# Tuning a minibinder along a strand of a mussel protein

We began with a 63-residue minibinder whose first strand lay along an exposed strand of its target, an F5/8 type C domain-containing protein from Mytilus. Every structure here was computed, and every effect came from a model's assessment of the predicted interface rather than from measurement.

The target: MSKSILVFEAFSVVNIALKKPSELSSMYEPPHYECCDSDYAVDGYIHDWVNGDFFCAHTDHVEDKQEWWSVDLQDVYTIDYTYIYGRTDCCVDTLANFDVEVISPGTCNRWNNFAIGNIFHCQYQPTGVQQITITCPPNTSGRFVRIKRRDLLPLVICELEVYGNLSNSHLESGLESKTKTAYACGHIGYRYLGPVIYTSVAQSNIECTTMCITKTACTAAEYVKKTNVCLLKGKSPNGTHPSLQPDSDKNVFFIQ

The starting design: MAARSPYTRAELVIRLGGDGRLDLTLILYNDDDEVRTLTSSGPYDNSSDTVEEAKAEVDEYLE

A model of the two together, with the target as the first chain:
């Protein structure tokens, strides 16, 4: 007849931001103690002062731009909520007047306003806090979580924790598994010193980049404008540090 | 140096369908200023005005 099924949906019990790559818009550099690295907000410690050193991500005090901090989750997640911890020793206004954003595309510069793709707004926090839980709207998916001030004041984050689940729309859905979405970063007037894995002819830079997207092990498409030569290139032996040289006859697009 | 380009960076989102169609968004920057946004849909030919416009803009300024 009727049955009661206890369905325990597995919430993420793991902080998916822990030890992930992060960045600050700027960094305060005090002269006499360790401080302020963006990675302190994802190192798993919520304490501010320990033995005279300050273990919070801390932007500088130059009031020339809106300060922000961001973490690259390195995959696309559906974000449920975040915990954010500020300093507790003073200065509650260093975690105030900020938006929490979840950003879907990785672009050439993770810090260039994310003009391509989707920016989901989770919540605005107007007043200063020492800790807060931010719950994102349903179906908020992205790869980056960003905390951005609306004013020009410093931002201090002692820890940010993110909870969510790996997104099923991450190329595992039925029809969408036949569709490939790629993000690419172009450097105009440059060549990449990486290994060539395939050489072709393309009618445009975009066609060359498209060939790289579908080619196994291709990480960069280098297009020679005057000859229509398309060089598909693989990873540098050094990993994530591409060697670029100016070359006005070429453009290179890196697949993200 | 006589030649100069207003564009220094580009951001590109490409969606490839299994049917060989492509959707793209291309944003061209001069330093940090967004200068032009182009979108296109269709096969890989050069019949799309927005793709041809992007190619012409890039070619003109990257000589």

As we go, residues numbered up to 63 are the binder's, and those above 100 are the target's.

Binder residues Thr8, Ala10, Leu12, Ile14 and Leu16 made backbone hydrogen bonds to target residues Ile188, Gly186, Ala184, Ala182 and Lys180, and Gly18 continued the ladder to Lys178. On one face of the strand, side chains met Phe253 and a target helix carrying Thr209, Thr210 and Ile213. On the other, they reached a target loop including Thr107, Cys108 and Ile116. Leu62, on the binder's helix, rested against Ile188.

A script chose the replacements, always applying them to the best design so far, the incumbent, against which each result was judged.

## The paired strand and its neighbor

The first design combined Thr8Ile, Ile14Val and Leu16Val, and it ranked lower than the start. The model could not place it reliably. Shortening the side chains that had touched the target helix may have cost packing, but no single replacement could be blamed.

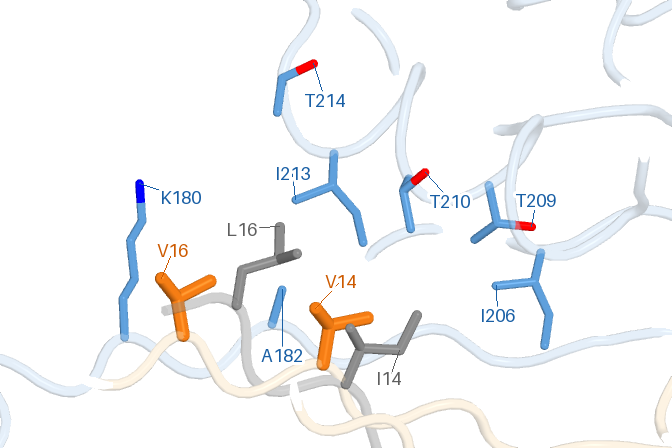
Ile14Val and Leu16Val near Thr209, Thr210 and Ile213, with old side chains gray, new ones orange and target residues blue. These views use one predicted model apiece and draw its polar contacts as dashes; some don't hold up in repeat predictions, and the text doesn't count them.

Leu24Val with Leu26Lys, on the second strand, was predicted to be harmful. Leu24 had only grazed Ile206, Leu26 had no lasting target contact, and the new pose was uncertain. The contacts explained little, though lysine may have disturbed the binder's own hydrophobic packing.

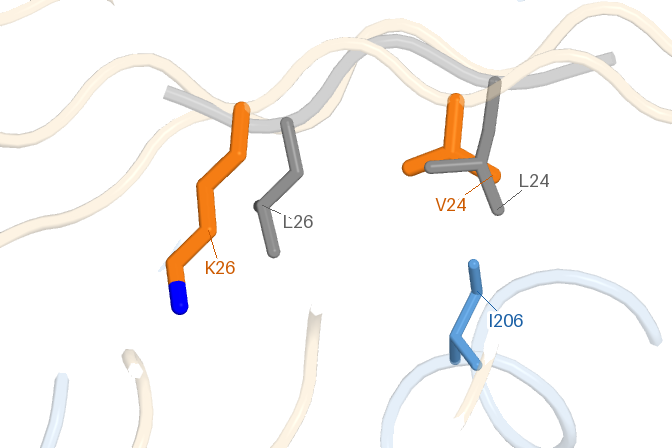
Leu24Val and Leu26Lys beside target Ile206.

With Arg9Glu and Leu16Phe, computed binding went up, giving a new incumbent. Glu9 settled against Cys108, which arginine had only brushed. Phe16 kept leucine's backbone bond and its contacts with Thr210 and Ile213, offering them a broader nonpolar surface. Some contacts elsewhere disappeared, including Gly18's bond, so the source of the gain was unclear.

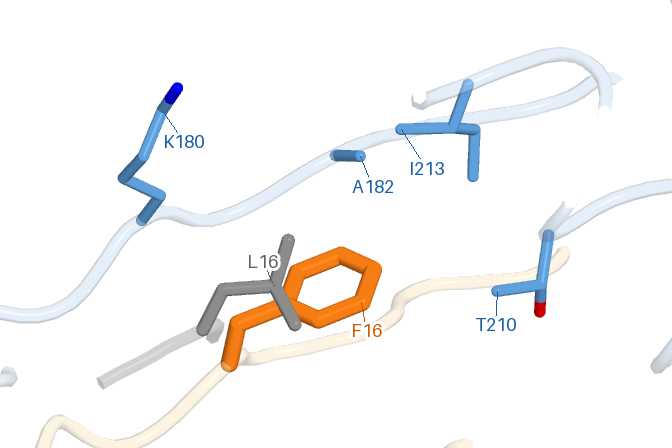
Leu16Phe near Lys180, Thr210 and Ile213, with the old binder laid onto the new pose.

Leu12Lys alone was computed to be strongly unfavorable. Leucine had sat mid-strand among Ile206, Thr209 and Phe253, and with lysine no dependable pose emerged. The likely reason was the cost of burying a charge in a largely hydrophobic patch.

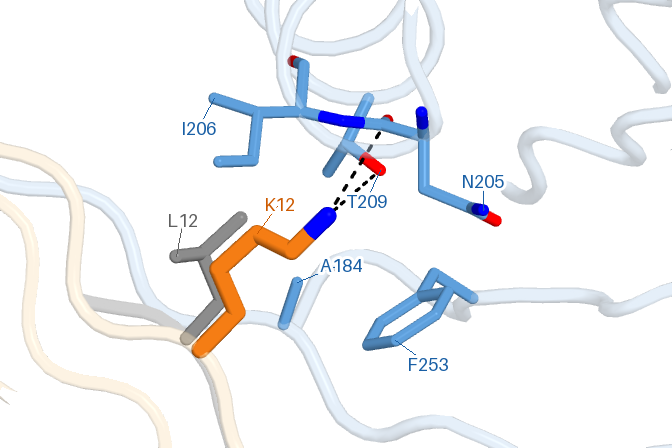
Leu12Lys among Ile206, Thr209 and Phe253.

## The target loop and the binder's tail

Glu9Asp with Leu62Val left computed binding about level, and the incumbent stayed. Asp9 gained a salt bridge to Arg110 and a hydrogen bond to His187, while the shorter Val62 gave up packing against Ile188 and Asn205. A gain and a loss may have cancelled.

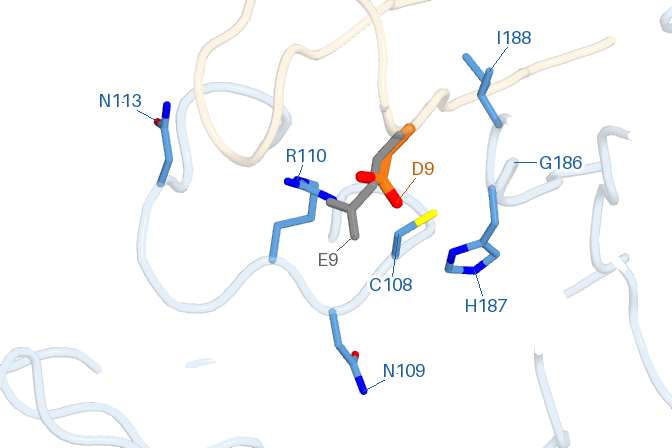
Glu9Asp near Cys108, Arg110 and His187.

Next came Ile27Thr, Tyr29Trp and Glu63Ala, which together ranked higher and were kept. On the second strand, Tyr29 had touched Thr107, whereas tryptophan spread across Cys108, Asn113, Ala115 and Ile116. Thr27 also reached Ile116, while the terminal residue lost its backbone bond to Lys225. The larger ring's coverage of the loop was a plausible cause, though it was not isolated.

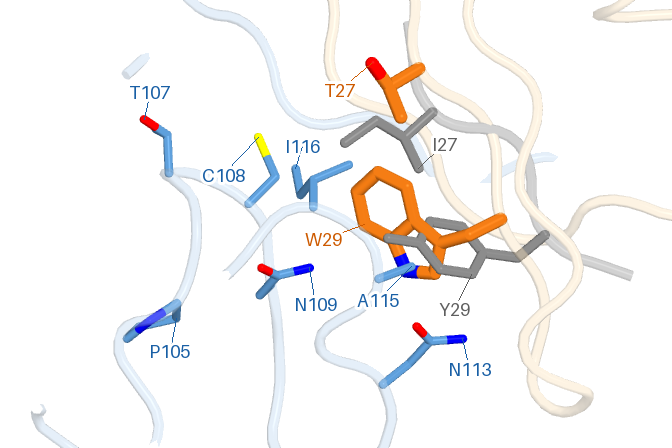
Tyr29Trp and Ile27Thr near Cys108, Asn113, Ala115 and Ile116.

The design with Thr8Val and Glu11Asp was expected to be a weaker binder. Val8 preserved the backbone bond to Ile188. Asp11, a carbon shorter than glutamate, retained Ile116 but lost Cys108, and Thr27 and Val35 lost loop contacts too. That suggested a looser hold on the loop.

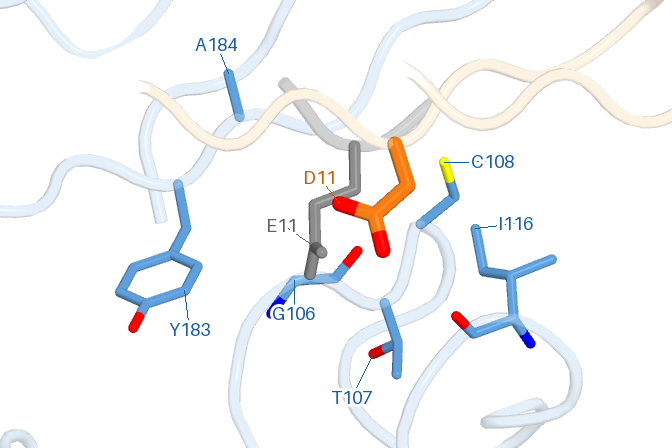
Glu11Asp beside Cys108 and Ile116.

## The binder's helix and the adjoining strand

Gly17Ser, Asn46Asp, Glu52Arg and Lys55Met were jointly computed to be favorable and were carried forward. On the binder's helix, Arg52 formed a salt bridge with Glu207, where glutamate had found no partner. Met55 lay against Ile206 as lysine had, but without a charge. Ser17 only skimmed Thr179 and Asp46 stayed clear of the target, so the helix replacements seemed the likelier contributors.

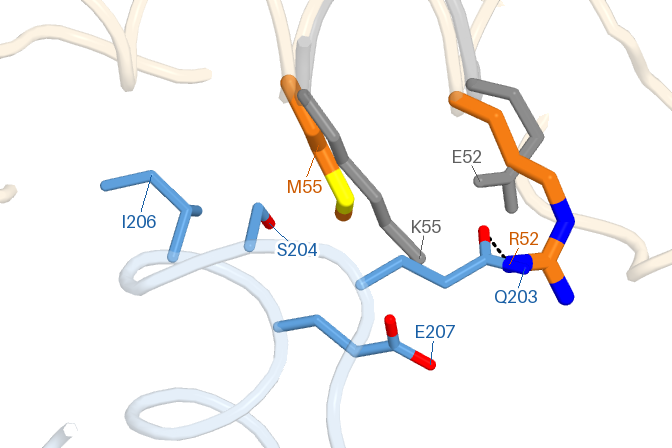
Lys55Met and Glu52Arg with Ile206 and Glu207.

Computed binding went down sharply with Glu11Trp, Leu12Tyr and Arg52Gln. Trp11 touched a broad surface, including Tyr183 and Cys185, but lacked glutamate's hydrogen bonds to the backbone of Thr107 and Cys108. Gln52 lost the salt bridge, while Tyr12 kept leucine's contacts and added packing against Ala184. Trp29 also shifted off Cys108 and Asn113. Apparently, extra contact did not repay the lost polar interactions.

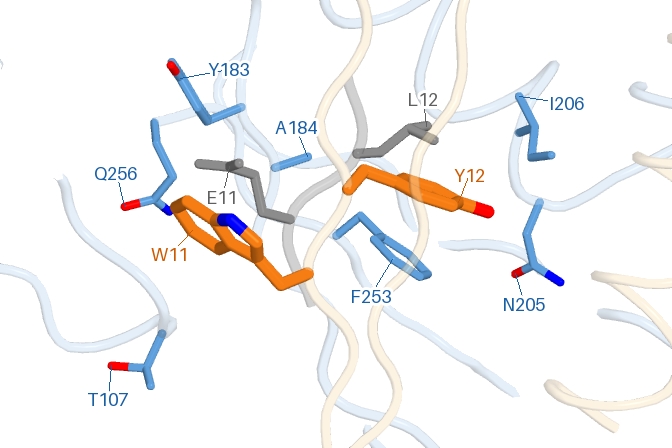
Glu11Trp and Leu12Tyr amid Thr107, Tyr183, Ile206 and Phe253.

Tyr7Val with Leu62Trp ranked far lower. Position 7 remained at the fringe, near Ile188. Leu62 had fitted among Ile188, Asn205 and Phe253, with a backbone bond to Asn251, and tryptophan kept only Ile188. The ring was probably too bulky for that niche.

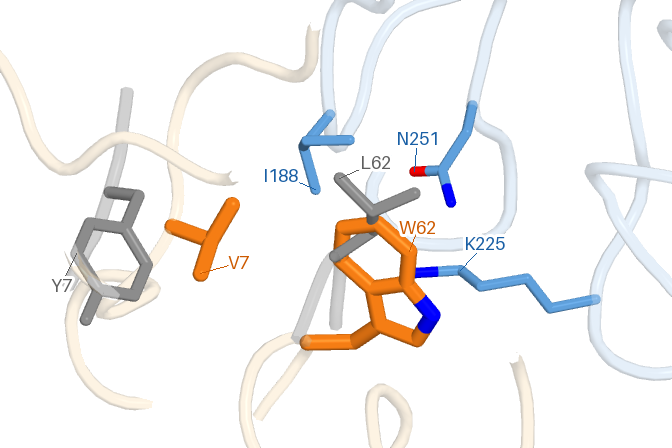
Leu62Trp and Tyr7Val near Ile188, Lys225 and Asn251, with the old binder laid onto the new pose.

## Both faces of the paired strand

Ala10Thr, by itself, was predicted to be very harmful. Threonine kept the bond to Gly186 and the contact with Phe253, and added packing against Gly186 and Ile188. Next door, however, Glu11 lost its bond to Cys108 and its contact with Ile116. A branched side chain may have crowded a space suited to a methyl group.

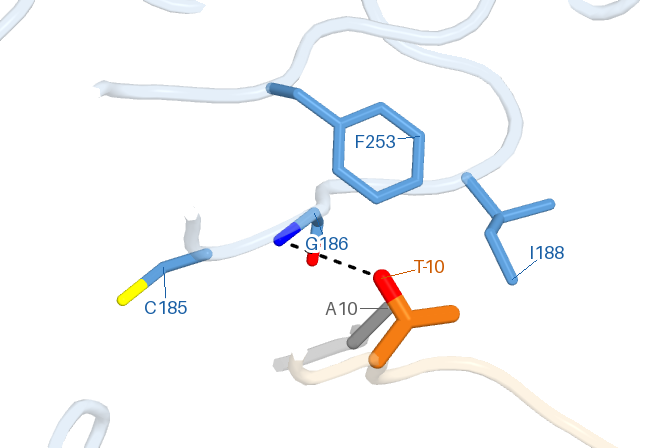
Ala10Thr beside Gly186, Ile188 and Phe253.

Ile14Val, now on its own, was predicted to be helpful and joined the incumbent. Isoleucine had by then retained only its backbone bond to Ala182; valine kept that and also met Ile213. Arg15 regained Thr179, suggesting that the smaller side chain let the strand seat better. Notice that this same replacement had been hidden in a losing combination at the outset.

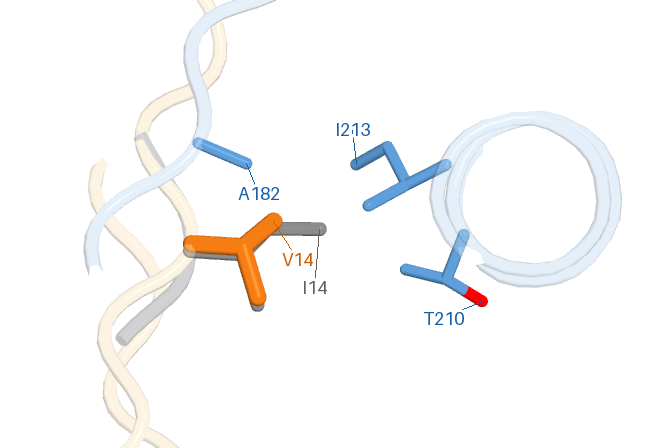
Ile14Val near Ala182, Thr210 and Ile213.

Arg4Glu with Ala10His was expected to give a much weaker binder. Position 4 lost its salt bridge to Asp249, though it also shed a like-charge encounter with Lys226. His10 touched Ile188 instead of Phe253, and Thr8's backbone bond disappeared. This again suggested crowding at position 10, although the charge reversal may have contributed.

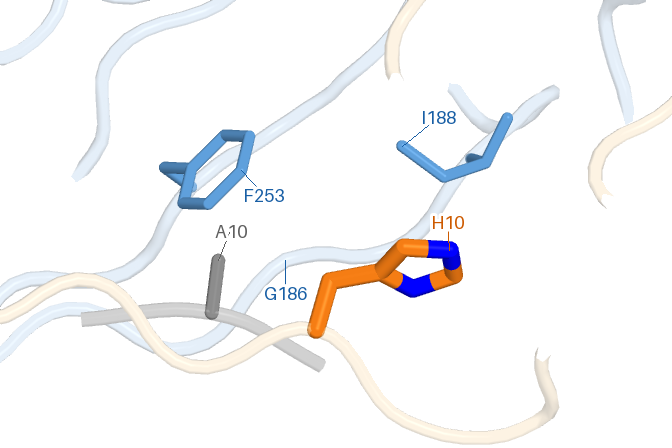
Ala10His with Gly186, Ile188 and Phe253.

Ala2Pro, Glu11Asp and Trp29Arg together were computed to be unfavorable. Position 2 was off the interface either way. Asp11 lost the hydrogen bond to Thr107, and Arg29 abandoned tryptophan's contacts with Asn113, Ala115 and Ile116. Either loss could have loosened the loop side.

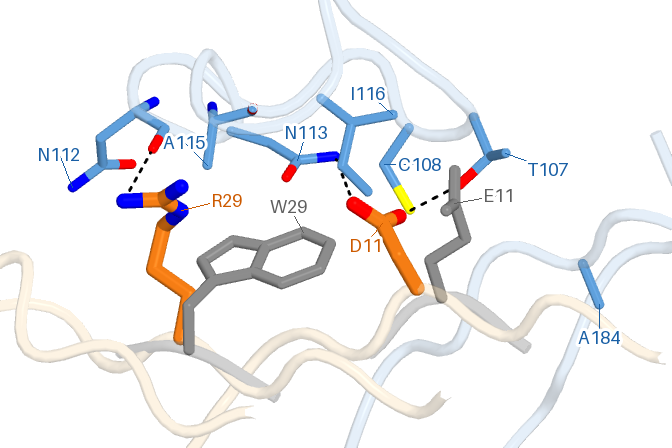
Glu11Asp and Trp29Arg near Thr107, Cys108, Asn113 and Ile116.

The design carrying Leu12Tyr and Ser48Asp ranked higher and became the incumbent. Tyr12 retained Ile206, Thr209 and Phe253, extended its packing to Ala184 and Ile213, and hydrogen-bonded to Thr210. Loop position 48 had no lasting target contact before or after, so tyrosine, a nonpolar ring with a polar tip, probably supplied the gain. Its earlier poor showing more likely came from its companions.

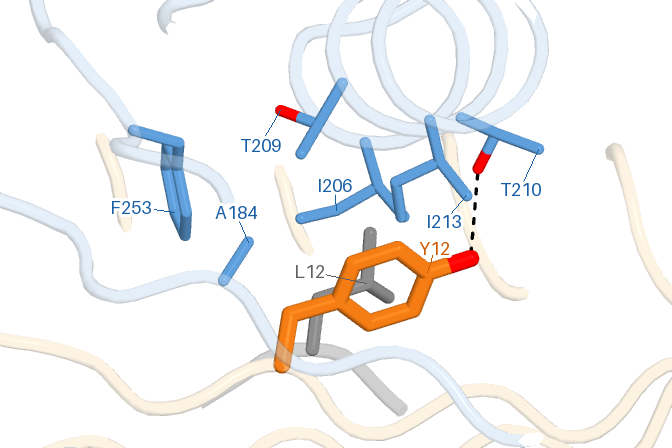
Leu12Tyr among Ile206, Thr210, Ile213 and Phe253.

## The rim and the start of the target helix

Val13Met with Asp59Thr sent computed binding down steeply. Met13 added Thr181 to valine's contact with Tyr183, but Thr59, on the binder's helix, lost aspartate's contact with Ser204 and its hydrogen bond to the Asn205 backbone. Phe16 also left Thr210 and Thr214. Asn205 began the target helix, and exposed backbone amides at helix starts generally welcome a carboxylate, so that loss may have mattered.

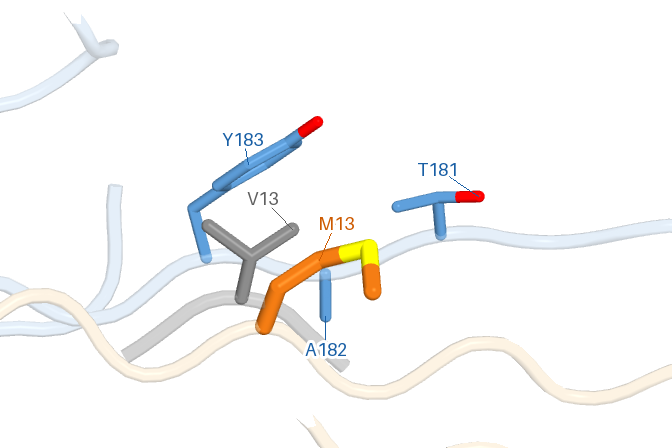
Val13Met beside Thr181 and Tyr183.

Arg15Lys with Asp59Asn was predicted to be harmful. Lys15 touched Thr179 as arginine had. Asn59 kept Ser204 but lost the bond to Asn205, while some strand packing slipped. Because asparagine is close to aspartate in size, this pointed to the carboxylate, without isolating it.

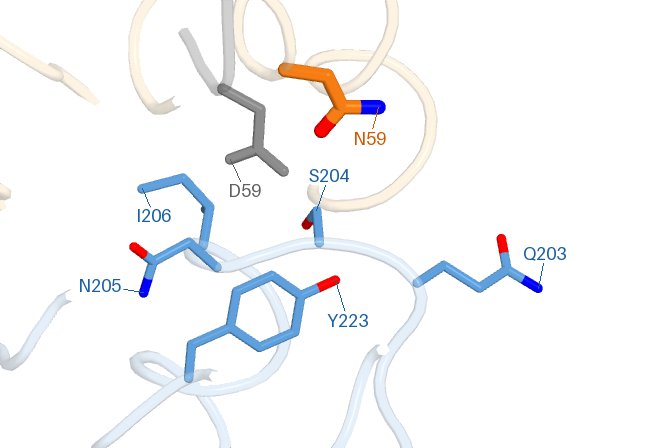
Asp59Asn near Ser204, Asn205 and Ile206.

Glu9Tyr, Arg15Lys, Leu26Met and Arg52Ser together ranked far lower. They removed the charges that had paired with Arg110 and Glu207, and altered side chains touching Thr179, Ile206 and Phe253. The missing salt bridges were reasonable suspects, but the pose was too uncertain to tell.

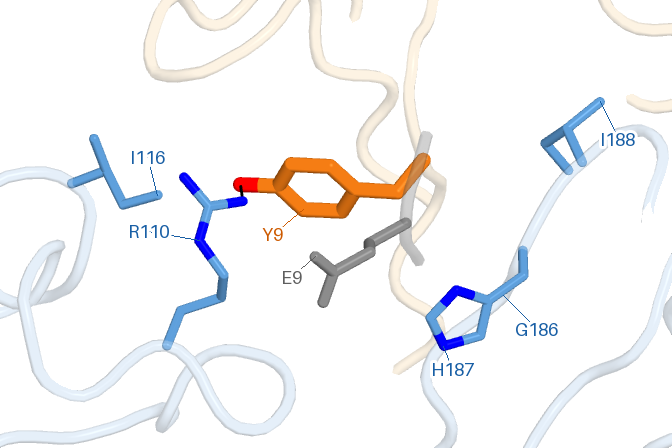
Glu9Tyr near Arg110, His187 and Ile188.

## What this target wants from a binder

The best design overall was the one that introduced Leu12Tyr and Ser48Asp. It also inherited Arg9Glu, Ile14Val, Leu16Phe, Gly17Ser, Ile27Thr, Tyr29Trp, Asn46Asp, Glu52Arg, Lys55Met and Glu63Ala. It ranked far higher than the start, and its interface was predicted with confidence.

The final design: MAARSPYTEAEYVVRFSGDGRLDLTLTLWNDDDEVRTLTSSGPYDDSDDTVREAMAEVDEYLA

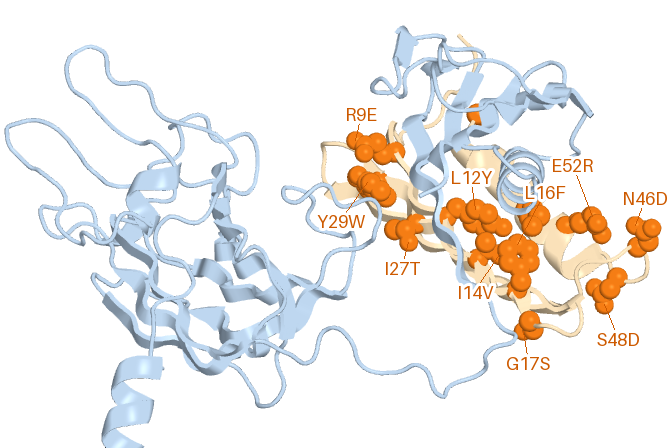
The final complex, with the target pale blue, the binder pale orange and side chains that differ from the start as orange spheres.

The predictions favored a strand paired with the target from Lys180 to Ile188, with side chains sized to each site: tiny alanine at 10, tyrosine at 12, compact valine at 14 and phenylalanine at 16. Toward the target loop, they favored glutamate at 11, long enough to reach its backbone, and a broad aromatic ring at 29.

Around that center, they favored an acid at 9 for Arg110, arginine at 52 for Glu207 and aspartate at 59 for the start of the target helix, with nonpolar Met55 and Leu62 packing nearby. Many of these preferences came from grouped replacements and remained inferences.

The clearest things to avoid were a buried positive charge at 12 and extra bulk at 10. The predictions also went against designs that shortened Glu11, enlarged Leu62, or traded well-placed polar partners for more contact area.